# Designing a nanobody against an S24 family peptidase

The target is an S24 family peptidase from Lactococcus lactis subsp. cremoris.

Target sequence: MYWDKQVNYDIGIPIKGDSMEPEFHYGQTALIKYQSSPDYDGQVCAVDNVSMGNAFIKCVTVEEDGLLLQSLNIEEGQNGERKFPDIKLYWDDNPRIIGKVVAAFTPIEIDFLFKNLEL

Starting nanobody, numbered sequentially rather than by an antibody scheme: QVQLQESGGGLVQAGGSLRLSCAASGRTYGIYSMGWFRQAPGTEREFVAAILWPYDSTYYADSVKGRFTISIDKAKNTVYLQMNSLKPEDTAVYYCAARSISSEGSPYDYWGQGTQVTVSS

In silico complex, binder last:
């Protein structure tokens, strides 16, 4: 009974790019459950450096000297390099794991409804 | 589009207290966090404190922890910085800042004009 399932979350974060395709799409909202570390390497988490204003949703691995952030989207550019390369945040940057992504959904926008109804 | 208006700056004696306010207006539904930065002449702007809008989580620079308290009145869309035990080193222009959050980086994009805080010895 899929519709009987509950999703516990703390915050929604809008998806504003393609770096987590094909699993997450521009315009979705990711639902985050607060926790300070991934349950396993490569878990999809939200990460924030509040003092620098630098936040991401990525696959997160905790390494000895920081956090490795990897994109699900493995597309390559014209020269064969990754379009969304790995990002390393070192402990000196004071990164914080906000929590894990537990779901994503596509919200309905009022402007879209009015536009389609030609009001 | 978010507009930020600071108030509450001024001159205060060392050891005194001051309360800054930052009122947010416009499209505030997208705000994830608001915070305070400060800049003294000849220095880089530095982080002071931030509050995460949905759950009131707070963050402080080490230099102010235990002396400053950030809080929010969501009904007024206003963030406060209560500054206690002020030191001459706290003298700076204090800026309110806000940011949304997204999957692809989320810099502080909205800034107030700043309010001067001067702590005399």
């Amino acid at each position: 009974m899929y519709w009987d399932k509950q999703v516990n979350y703390d915050i929604g974060i809008p998806i504003k790019g393609d770096s987590m395709e094909p699993e997450f799409h521009y315009g979705q909202t990711a639902l985050i459950k607060y926790q300070s570390s991934p349950d396993y390497d490569g878990q999809v988490c939200a990460v924030d450096n509040v003092s620098m204003g630098n936040a991401f949703i990525k696959c997160v691995t905790v390494e000895e000297d920081g956090l490795l952030l990897q994109s699900l989207n493995i597309e390559e550019g014209q020269n064969g390099e990754r379009k969304f390369p790995d990002i390393k945040l070192y402990w000196d940057d004071n990164p914080r794991i906000i929590g894990k992504v537990v779901a994503a959904f596509t919200p309905i926008e009022i402007d879209f409804l009015f536009k389609n109804l030609e009001l | 589009q978010v507009q930020l208006q600071e108030s509450g700056g001024g001159l205060v004696q060392a050891g005194g207290s001051l309360r800054l306010s930052c009122a947010a207006s416009g499209r505030t539904y997208g705000i994830y966090s608001m915070g305070w930065f400060r800049q003294a002449p000849g220095t880089e702007r530095e982080f002071v404190a931030a509050i995460l809008w949905p759950y009131d989580s707070t963050y402080y620079a080490d230099s102010v922890k235990g002396r400053f308290t950030i809080s929010i009145d969501k009904a007024k869309n206003t963030v406060y910085l209560q500054m206690n035990s002020l030191k001459p080193e706290d003298t700076a222009v204090y800026y309110c800042a806000a940011r949304s959050i997204s999957s692809e980086g989320s810099p502080y994009d909205y800034w107030g004009q700043g309010t001067q805080v001067t702590v005399s010895s």

All structures and binding outcomes described here are computed predictions, not measurements.

## 1. P107G

P107G is predicted to improve binding. The starting nanobody has no reliable placement on the target, but with glycine at this CDR3 position it docks, and G107 makes a backbone-to-backbone hydrogen bond with target G53. Proline restricts the backbone and lacks an amide hydrogen, so glycine may free the loop to meet the target's strand. This mutant becomes the parent sequence, the best design so far, on which further mutations are made.

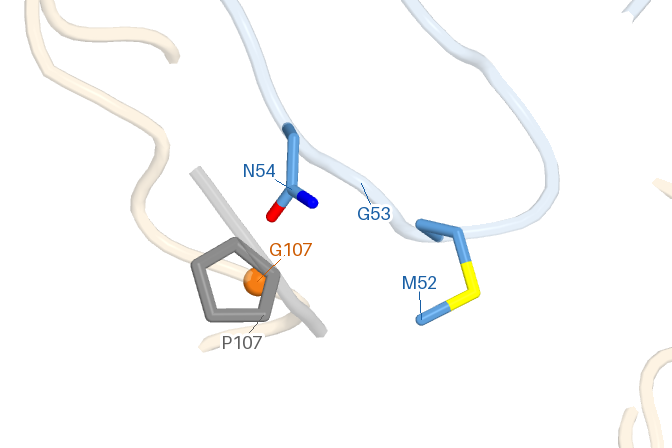
P107G beside target M52, G53 and N54, with the old side chain in gray, the new residue in orange and target residues in blue. The close-ups each come from a single predicted structure, whose polar contacts are dashed; some don't hold up in repeat predictions, and the text doesn't count them.

## 2. Y55K and G105A

Owing to Y55K and G105A, the modelled complex strengthens greatly. In CDR2, K55 rests against target Y34 as the tyrosine does in the parent, but gives up a hydrogen bond to the backbone of target I98. In CDR3, G105 only grazes target N54 and A55, whereas A105 packs against A55 and pairs with its backbone.

Elsewhere, binder Y32 gains a hydrogen bond to target R96, framework F47 meets target V50, and the G107 backbone bonds to target N54. Alanine may steady the loop in a strand-like shape, though neither mutation can be credited alone. Both are carried forward in the new parent sequence.

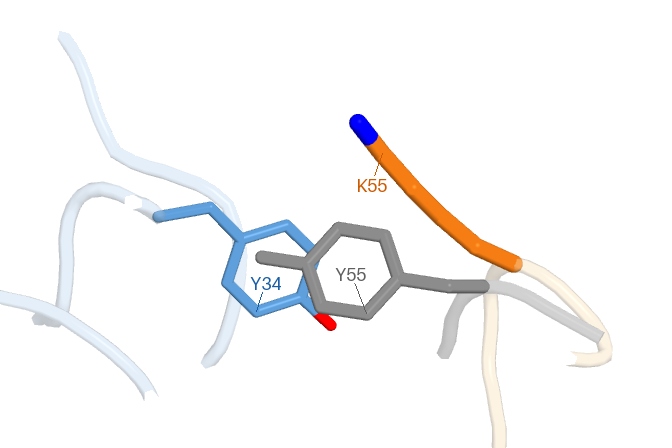
Y55K beside target Y34, with the old binder laid onto the new pose.

## 3. W53I and E104D

The predicted outcome of W53I and E104D is a loss of binding. W53 in CDR2 brushes target I11 and Y34, while I53 finds no lasting partner. E104 in CDR3 lies against target K16 and hydrogen-bonds to target S19, but the shorter D104 only skims these residues and their neighbors. Binder S102 gains packing with target P14, and binder F47 loses target V50. Either mutation could be responsible, and neither is kept.

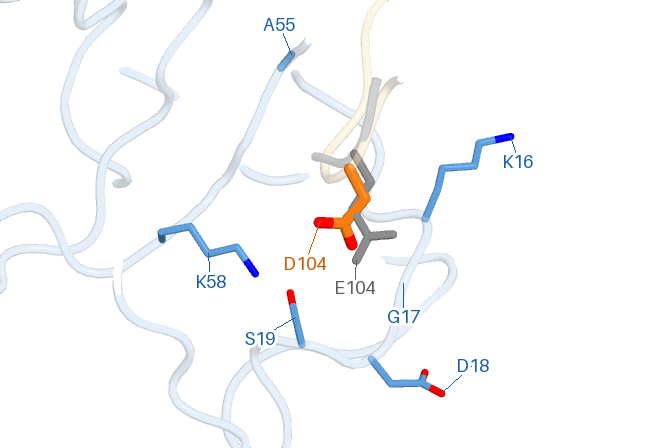
E104D among target K16, G17, D18, S19, A55 and K58.

## 4. I101L

Against the parent sequence, I101L is predicted to leave the nanobody a far poorer binder. I101 in CDR3 sits against target I13 and A55. Leucine keeps I13 but trades A55 for target I98, and binder Y59 stops packing against target R96. The two side chains are equal in size and differ in where they branch, which suggests that this hydrophobic patch selects for shape. I101 stays.

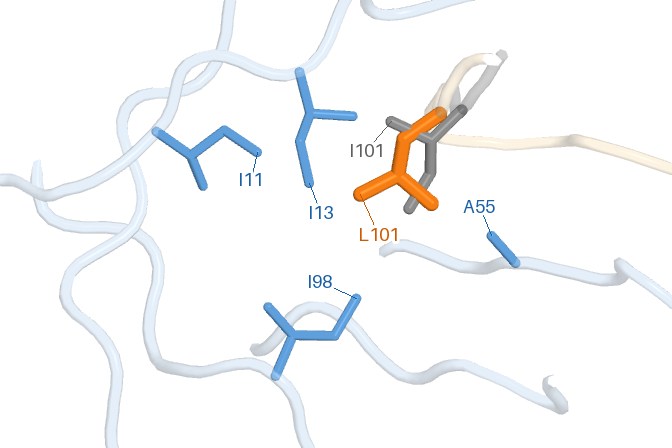
I101L with target I11, I13, A55 and I98.

## 5. Y59D

The Y59D form of the binder is expected to grip the target much less tightly. Y59 in CDR2 packs against target V50 and R96 and hydrogen-bonds to R96. Aspartate replaces all this with a salt bridge to R96. Binder Y32 also loses its bond to that arginine, although binder S102 picks up target P14. A charge pair, which is costly to strip of water, apparently cannot replace the ring's packing. The parent sequence stands.

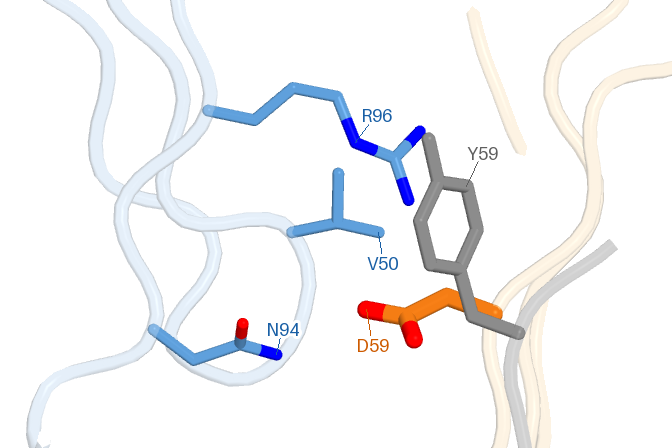
Y59D near target V50, N94 and R96.

## 6. E104D

Assuming the binder acquires E104D alone, the complex is predicted to be far less stable. D104 keeps the hydrogen bond to target S19 and forms a salt bridge with target K58, but no longer lies against target K16. Glutamate's extra methylene probably supplies the reach for that packing. E104D is thus unfavorable without W53I and could account for the decline of mutant 3. E104 is retained.

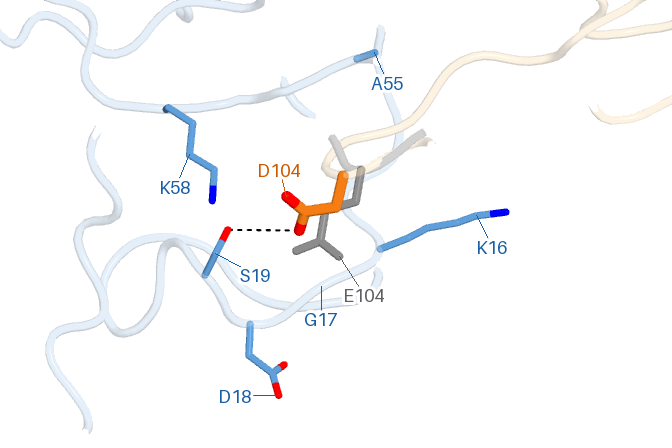
E104D with target K16, S19, K58 and nearby residues.

## 7. L52F

L52F sharply weakens predicted binding. L52 in CDR2 rests on target V50, and with phenylalanine there the nanobody has no dependable docked position. The larger, rigid ring may crowd a valine that binder F47 and Y59 also touch, but there are no reliable contacts to confirm this. The mutation is dropped.

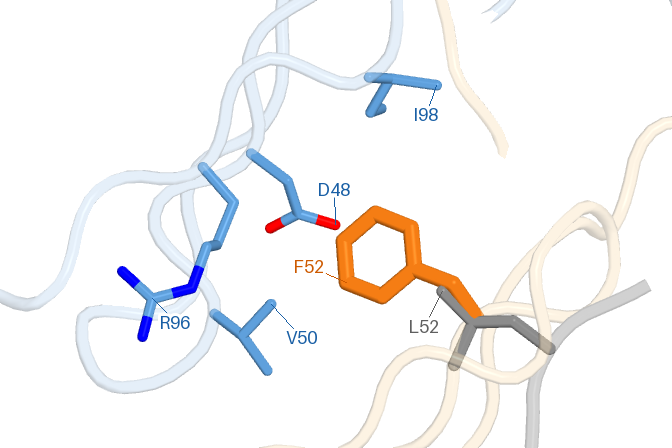
L52F near target D48, V50, R96 and I98.

## 8. L52M and Y59D

Owing to L52M and Y59D, the computed complex weakens greatly. Both mutations replace CDR2 side chains that cover target V50, and the mutant cannot be placed with confidence. Y59D is already costly by itself, so the share due to methionine is unclear. Neither enters the parent sequence.

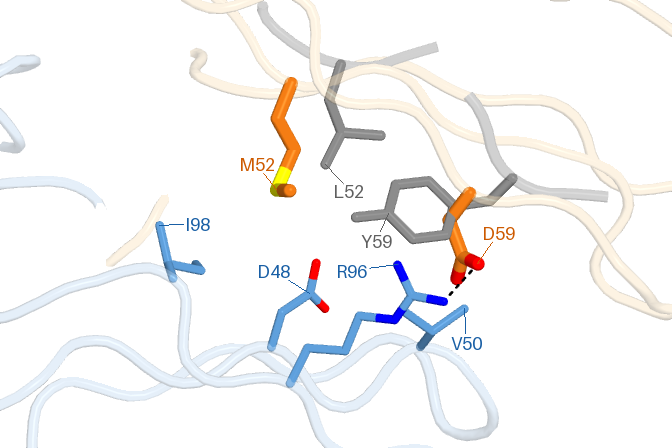
L52M and Y59D with target D48, V50, R96 and I98.

## 9. Y108F

The outcome of Y108F is a large predicted loss of binding. Y108 in CDR3 lays its ring against target M52 and G53 and hydrogen-bonds to the backbone of target V50. Phenylalanine preserves the packing and loses the bond. Since the residues differ only by a hydroxyl, that group appears to be an important anchor. Y108 stays.

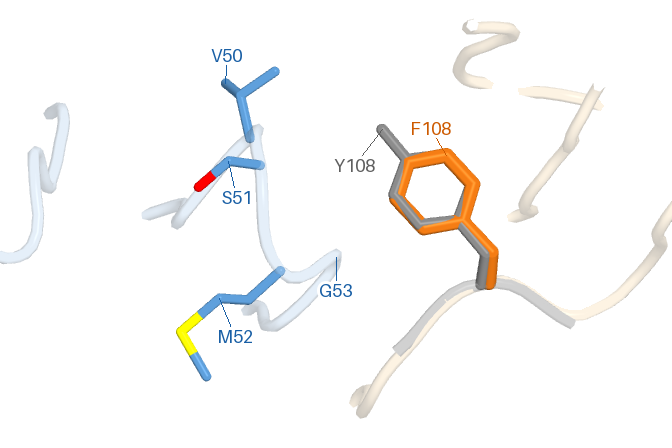
Y108F beside target V50, S51, M52 and G53.

## 10. G107L

Compared with the parent sequence, G107L is predicted to make a much poorer binder. G107 uses its backbone to bond with target G53 and N54, and with leucine no convincing pose emerges. So close an approach may leave no room for a side chain, or the loop may need backbone angles that glycine adopts most easily. Glycine is kept.

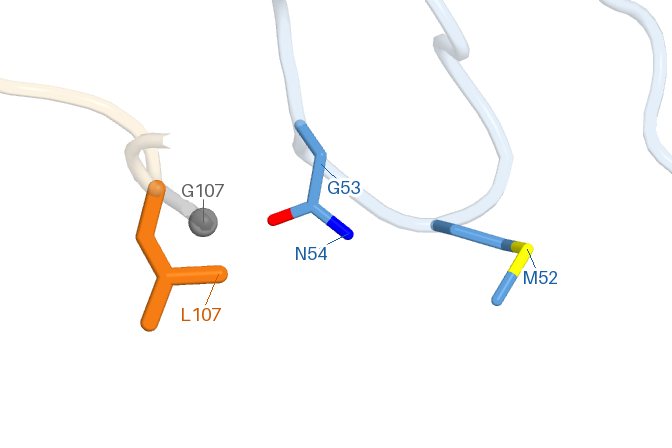
G107L next to target M52, G53 and N54.

## 11. Y59D and E104D

The binder carrying Y59D and E104D is modelled as gripping the target far less tightly. D59 forms a salt bridge with target R96 and both packs and hydrogen-bonds with target N94. D104 bonds to target S19, pairs with the backbone of target A55 and bridges to target K58. Binder T58 and S102 also gain contacts, with target R96 and P14 respectively.

In exchange, binder Y32 loses its bond to target R96, and binder S103 loses its packing with target I15 and its backbone pairing with target I57. The new, mostly polar contacts seem to be worth less than those they displace. The parent sequence is unchanged.

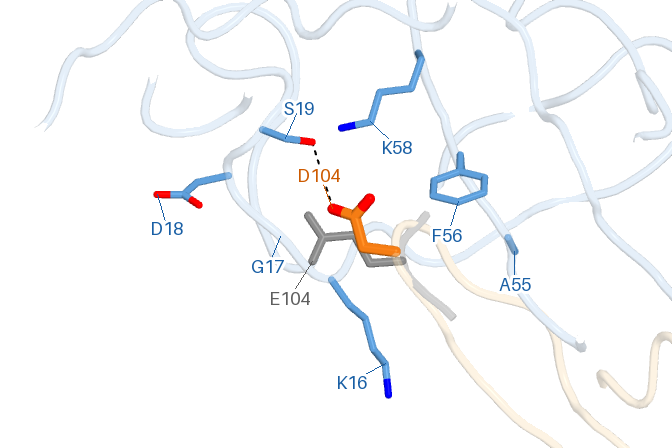
E104D with target K16, S19, A55, F56, K58 and their neighbors.

## 12. L52M and E104D

If the binder acquires L52M and E104D, the complex is expected to be much less stable. M52 still touches target V50, while D104 exchanges the glutamate's contacts for a hydrogen bond to the backbone of target G17. Binder Y59 shifts from target R96 to N94, binder S103 leaves target I15, and binder S102 meets target P14. E104D alone is enough for a large loss, so methionine's effect remains unresolved. Both mutations are set aside.

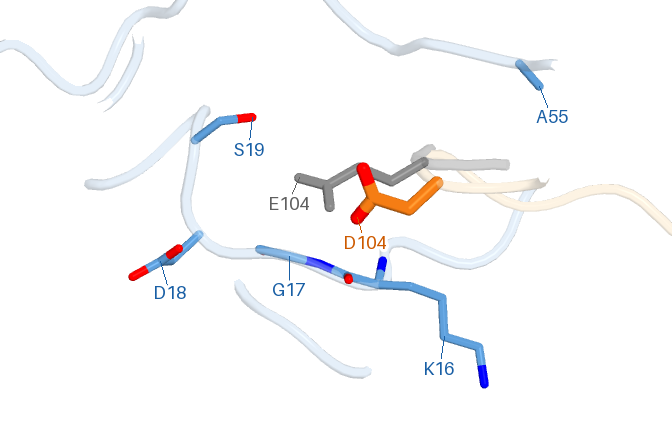
E104D near target K16, G17, D18, S19 and A55.

## 13. Y29F and Y59D

Y29F with Y59D is predicted to weaken binding severely. Position 29 in CDR1 has no persistent contact with the target as either residue. Here D59 touches target V50 but does not engage target R96. The backbone of binder T58 gains a bond to that arginine while binder Y32 loses its own, and binder Y108 slips off target M52. Given mutant 5, Y59D is the likelier cause. Neither mutation is kept.

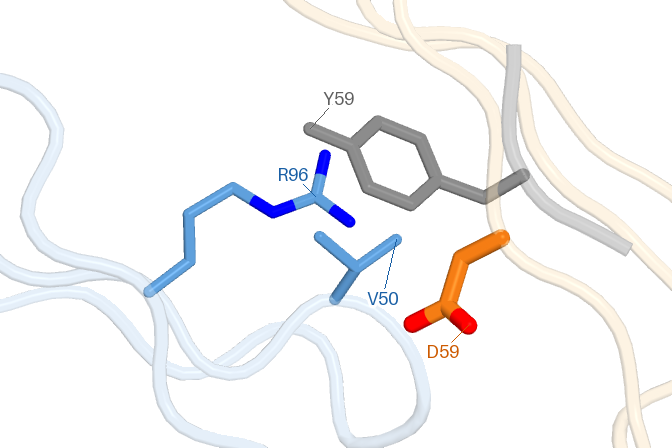
Y59D beside target V50 and R96.

## 14. S103Y and G107N

With S103Y and G107N, the modelled complex becomes far weaker. In the parent sequence, S103 in CDR3 pairs with the backbones of target P14 and I57, nestles against target I15 and I57, and hydrogen-bonds to the backbone of target K16. The mutant has no trustworthy pose. Tyrosine may be too bulky for this niche, but asparagine also replaces the glycine facing target G53 and N54, so the effects cannot be separated. The parent sequence stands.

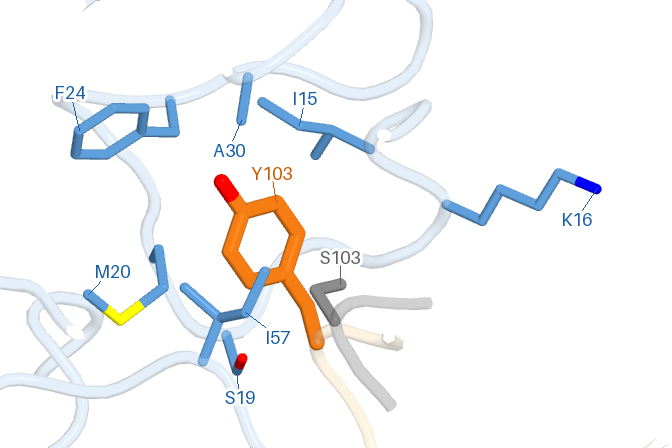
S103Y among target I15, K16, S19, M20, F24, A30 and I57.

## 15. G107D

Against the parent sequence, G107D is predicted to leave a far poorer binder. The backbone bonds to target G53 and N54 give way to an uncertain placement. Proline, leucine and aspartate differ widely in chemistry, yet none supports a clear pose here, which points to a need for glycine's smallness or flexibility. G107 stays.

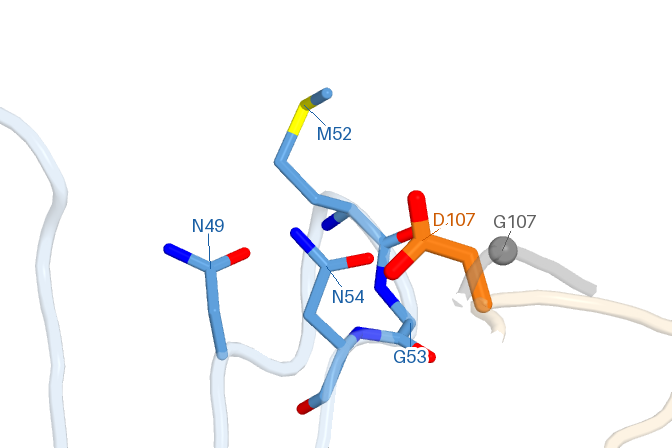
G107D laid onto the earlier design's pose, near target N49, M52, G53 and N54.

## 16. Y108R

The Y108R form is expected to hold the target much less tightly. It removes the ring that lies on target M52 and G53, along with the hydroxyl directed at target V50, and no reliable docking remains. Arginine can donate hydrogen bonds, but its flexible, charged chain probably cannot reproduce tyrosine's geometry. The mutation is dropped.

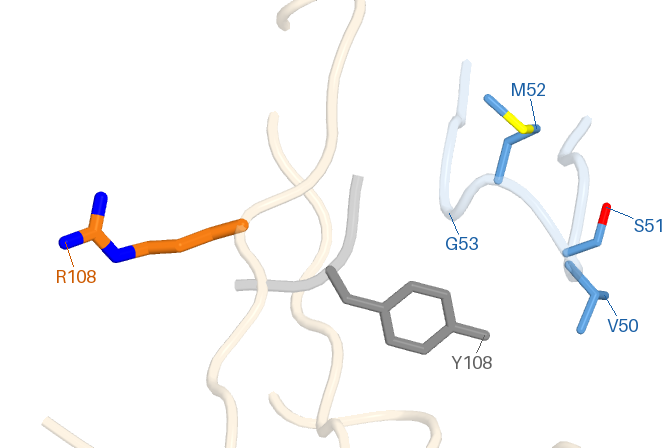
Y108R laid onto the earlier design's pose, beside target V50, S51, M52 and G53.

## 17. Y32R

Should the binder acquire Y32R, the complex is predicted to be far less stable. Y32 in CDR1 packs against target I11 and hydrogen-bonds to target D48 and R96. Arginine merely brushes I11, and binder I101 loses its hold on target A55. No salt bridge to target D48 appears, perhaps because target R96 nearby repels another positive charge. Y32 is retained.

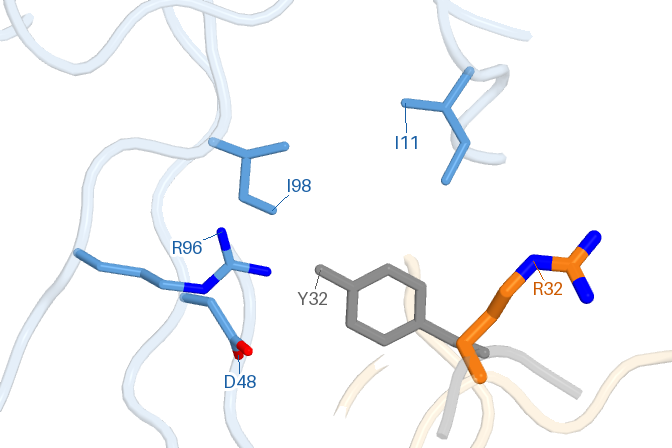
Y32R with target I11, D48, R96 and I98.

## The resulting design

The best design overall is mutant 2, which carries Y55K, G105A and P107G. It is predicted to bind far better than the starting nanobody, and its interface is modelled with moderate confidence.

Final sequence: QVQLQESGGGLVQAGGSLRLSCAASGRTYGIYSMGWFRQAPGTEREFVAAILWPKDSTYYADSVKGRFTISIDKAKNTVYLQMNSLKPEDTAVYYCAARSISSEASGYDYWGQGTQVTVSS

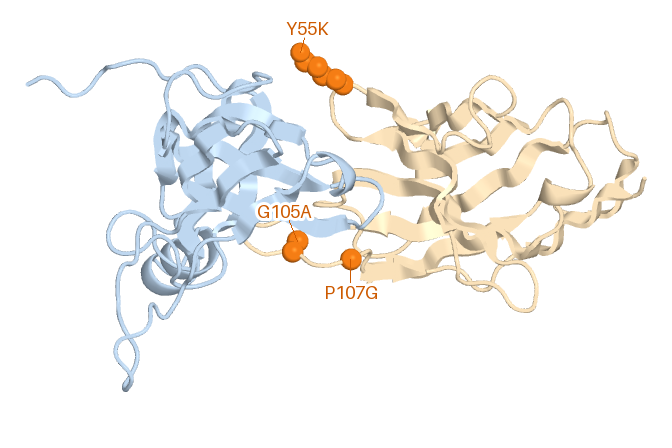
The whole final complex, with the target in pale blue, the binder in pale orange and the side chains that differ from the start as orange spheres.

## What this target wants from a binder

The predictions favor a CDR3 that pairs its backbone with the target's strands through small residues: S103 with target P14 and I57, A105 with target A55, and G107 with target G53. Around these, they favor branched I101 on target I13 and A55, the full length of E104 along target K16, and Y108 with its hydroxyl intact. Binder R99 adds a salt bridge to target D48, though its importance is untested.

Outside CDR3, the predictions favor tyrosines at 32 and 59, which combine packing with hydrogen bonds to target R96. Binder F47, L52 and Y59 give target V50 a hydrophobic cover, while binder P54 and K55 rest on target Y34.

The predictions argue against replacing G107, putting phenylalanine at 52, or exchanging interface tyrosines for charged residues, even when a salt bridge results. Conservative swaps deserve equal caution, since I101L, E104D and Y108F each carry a large predicted cost.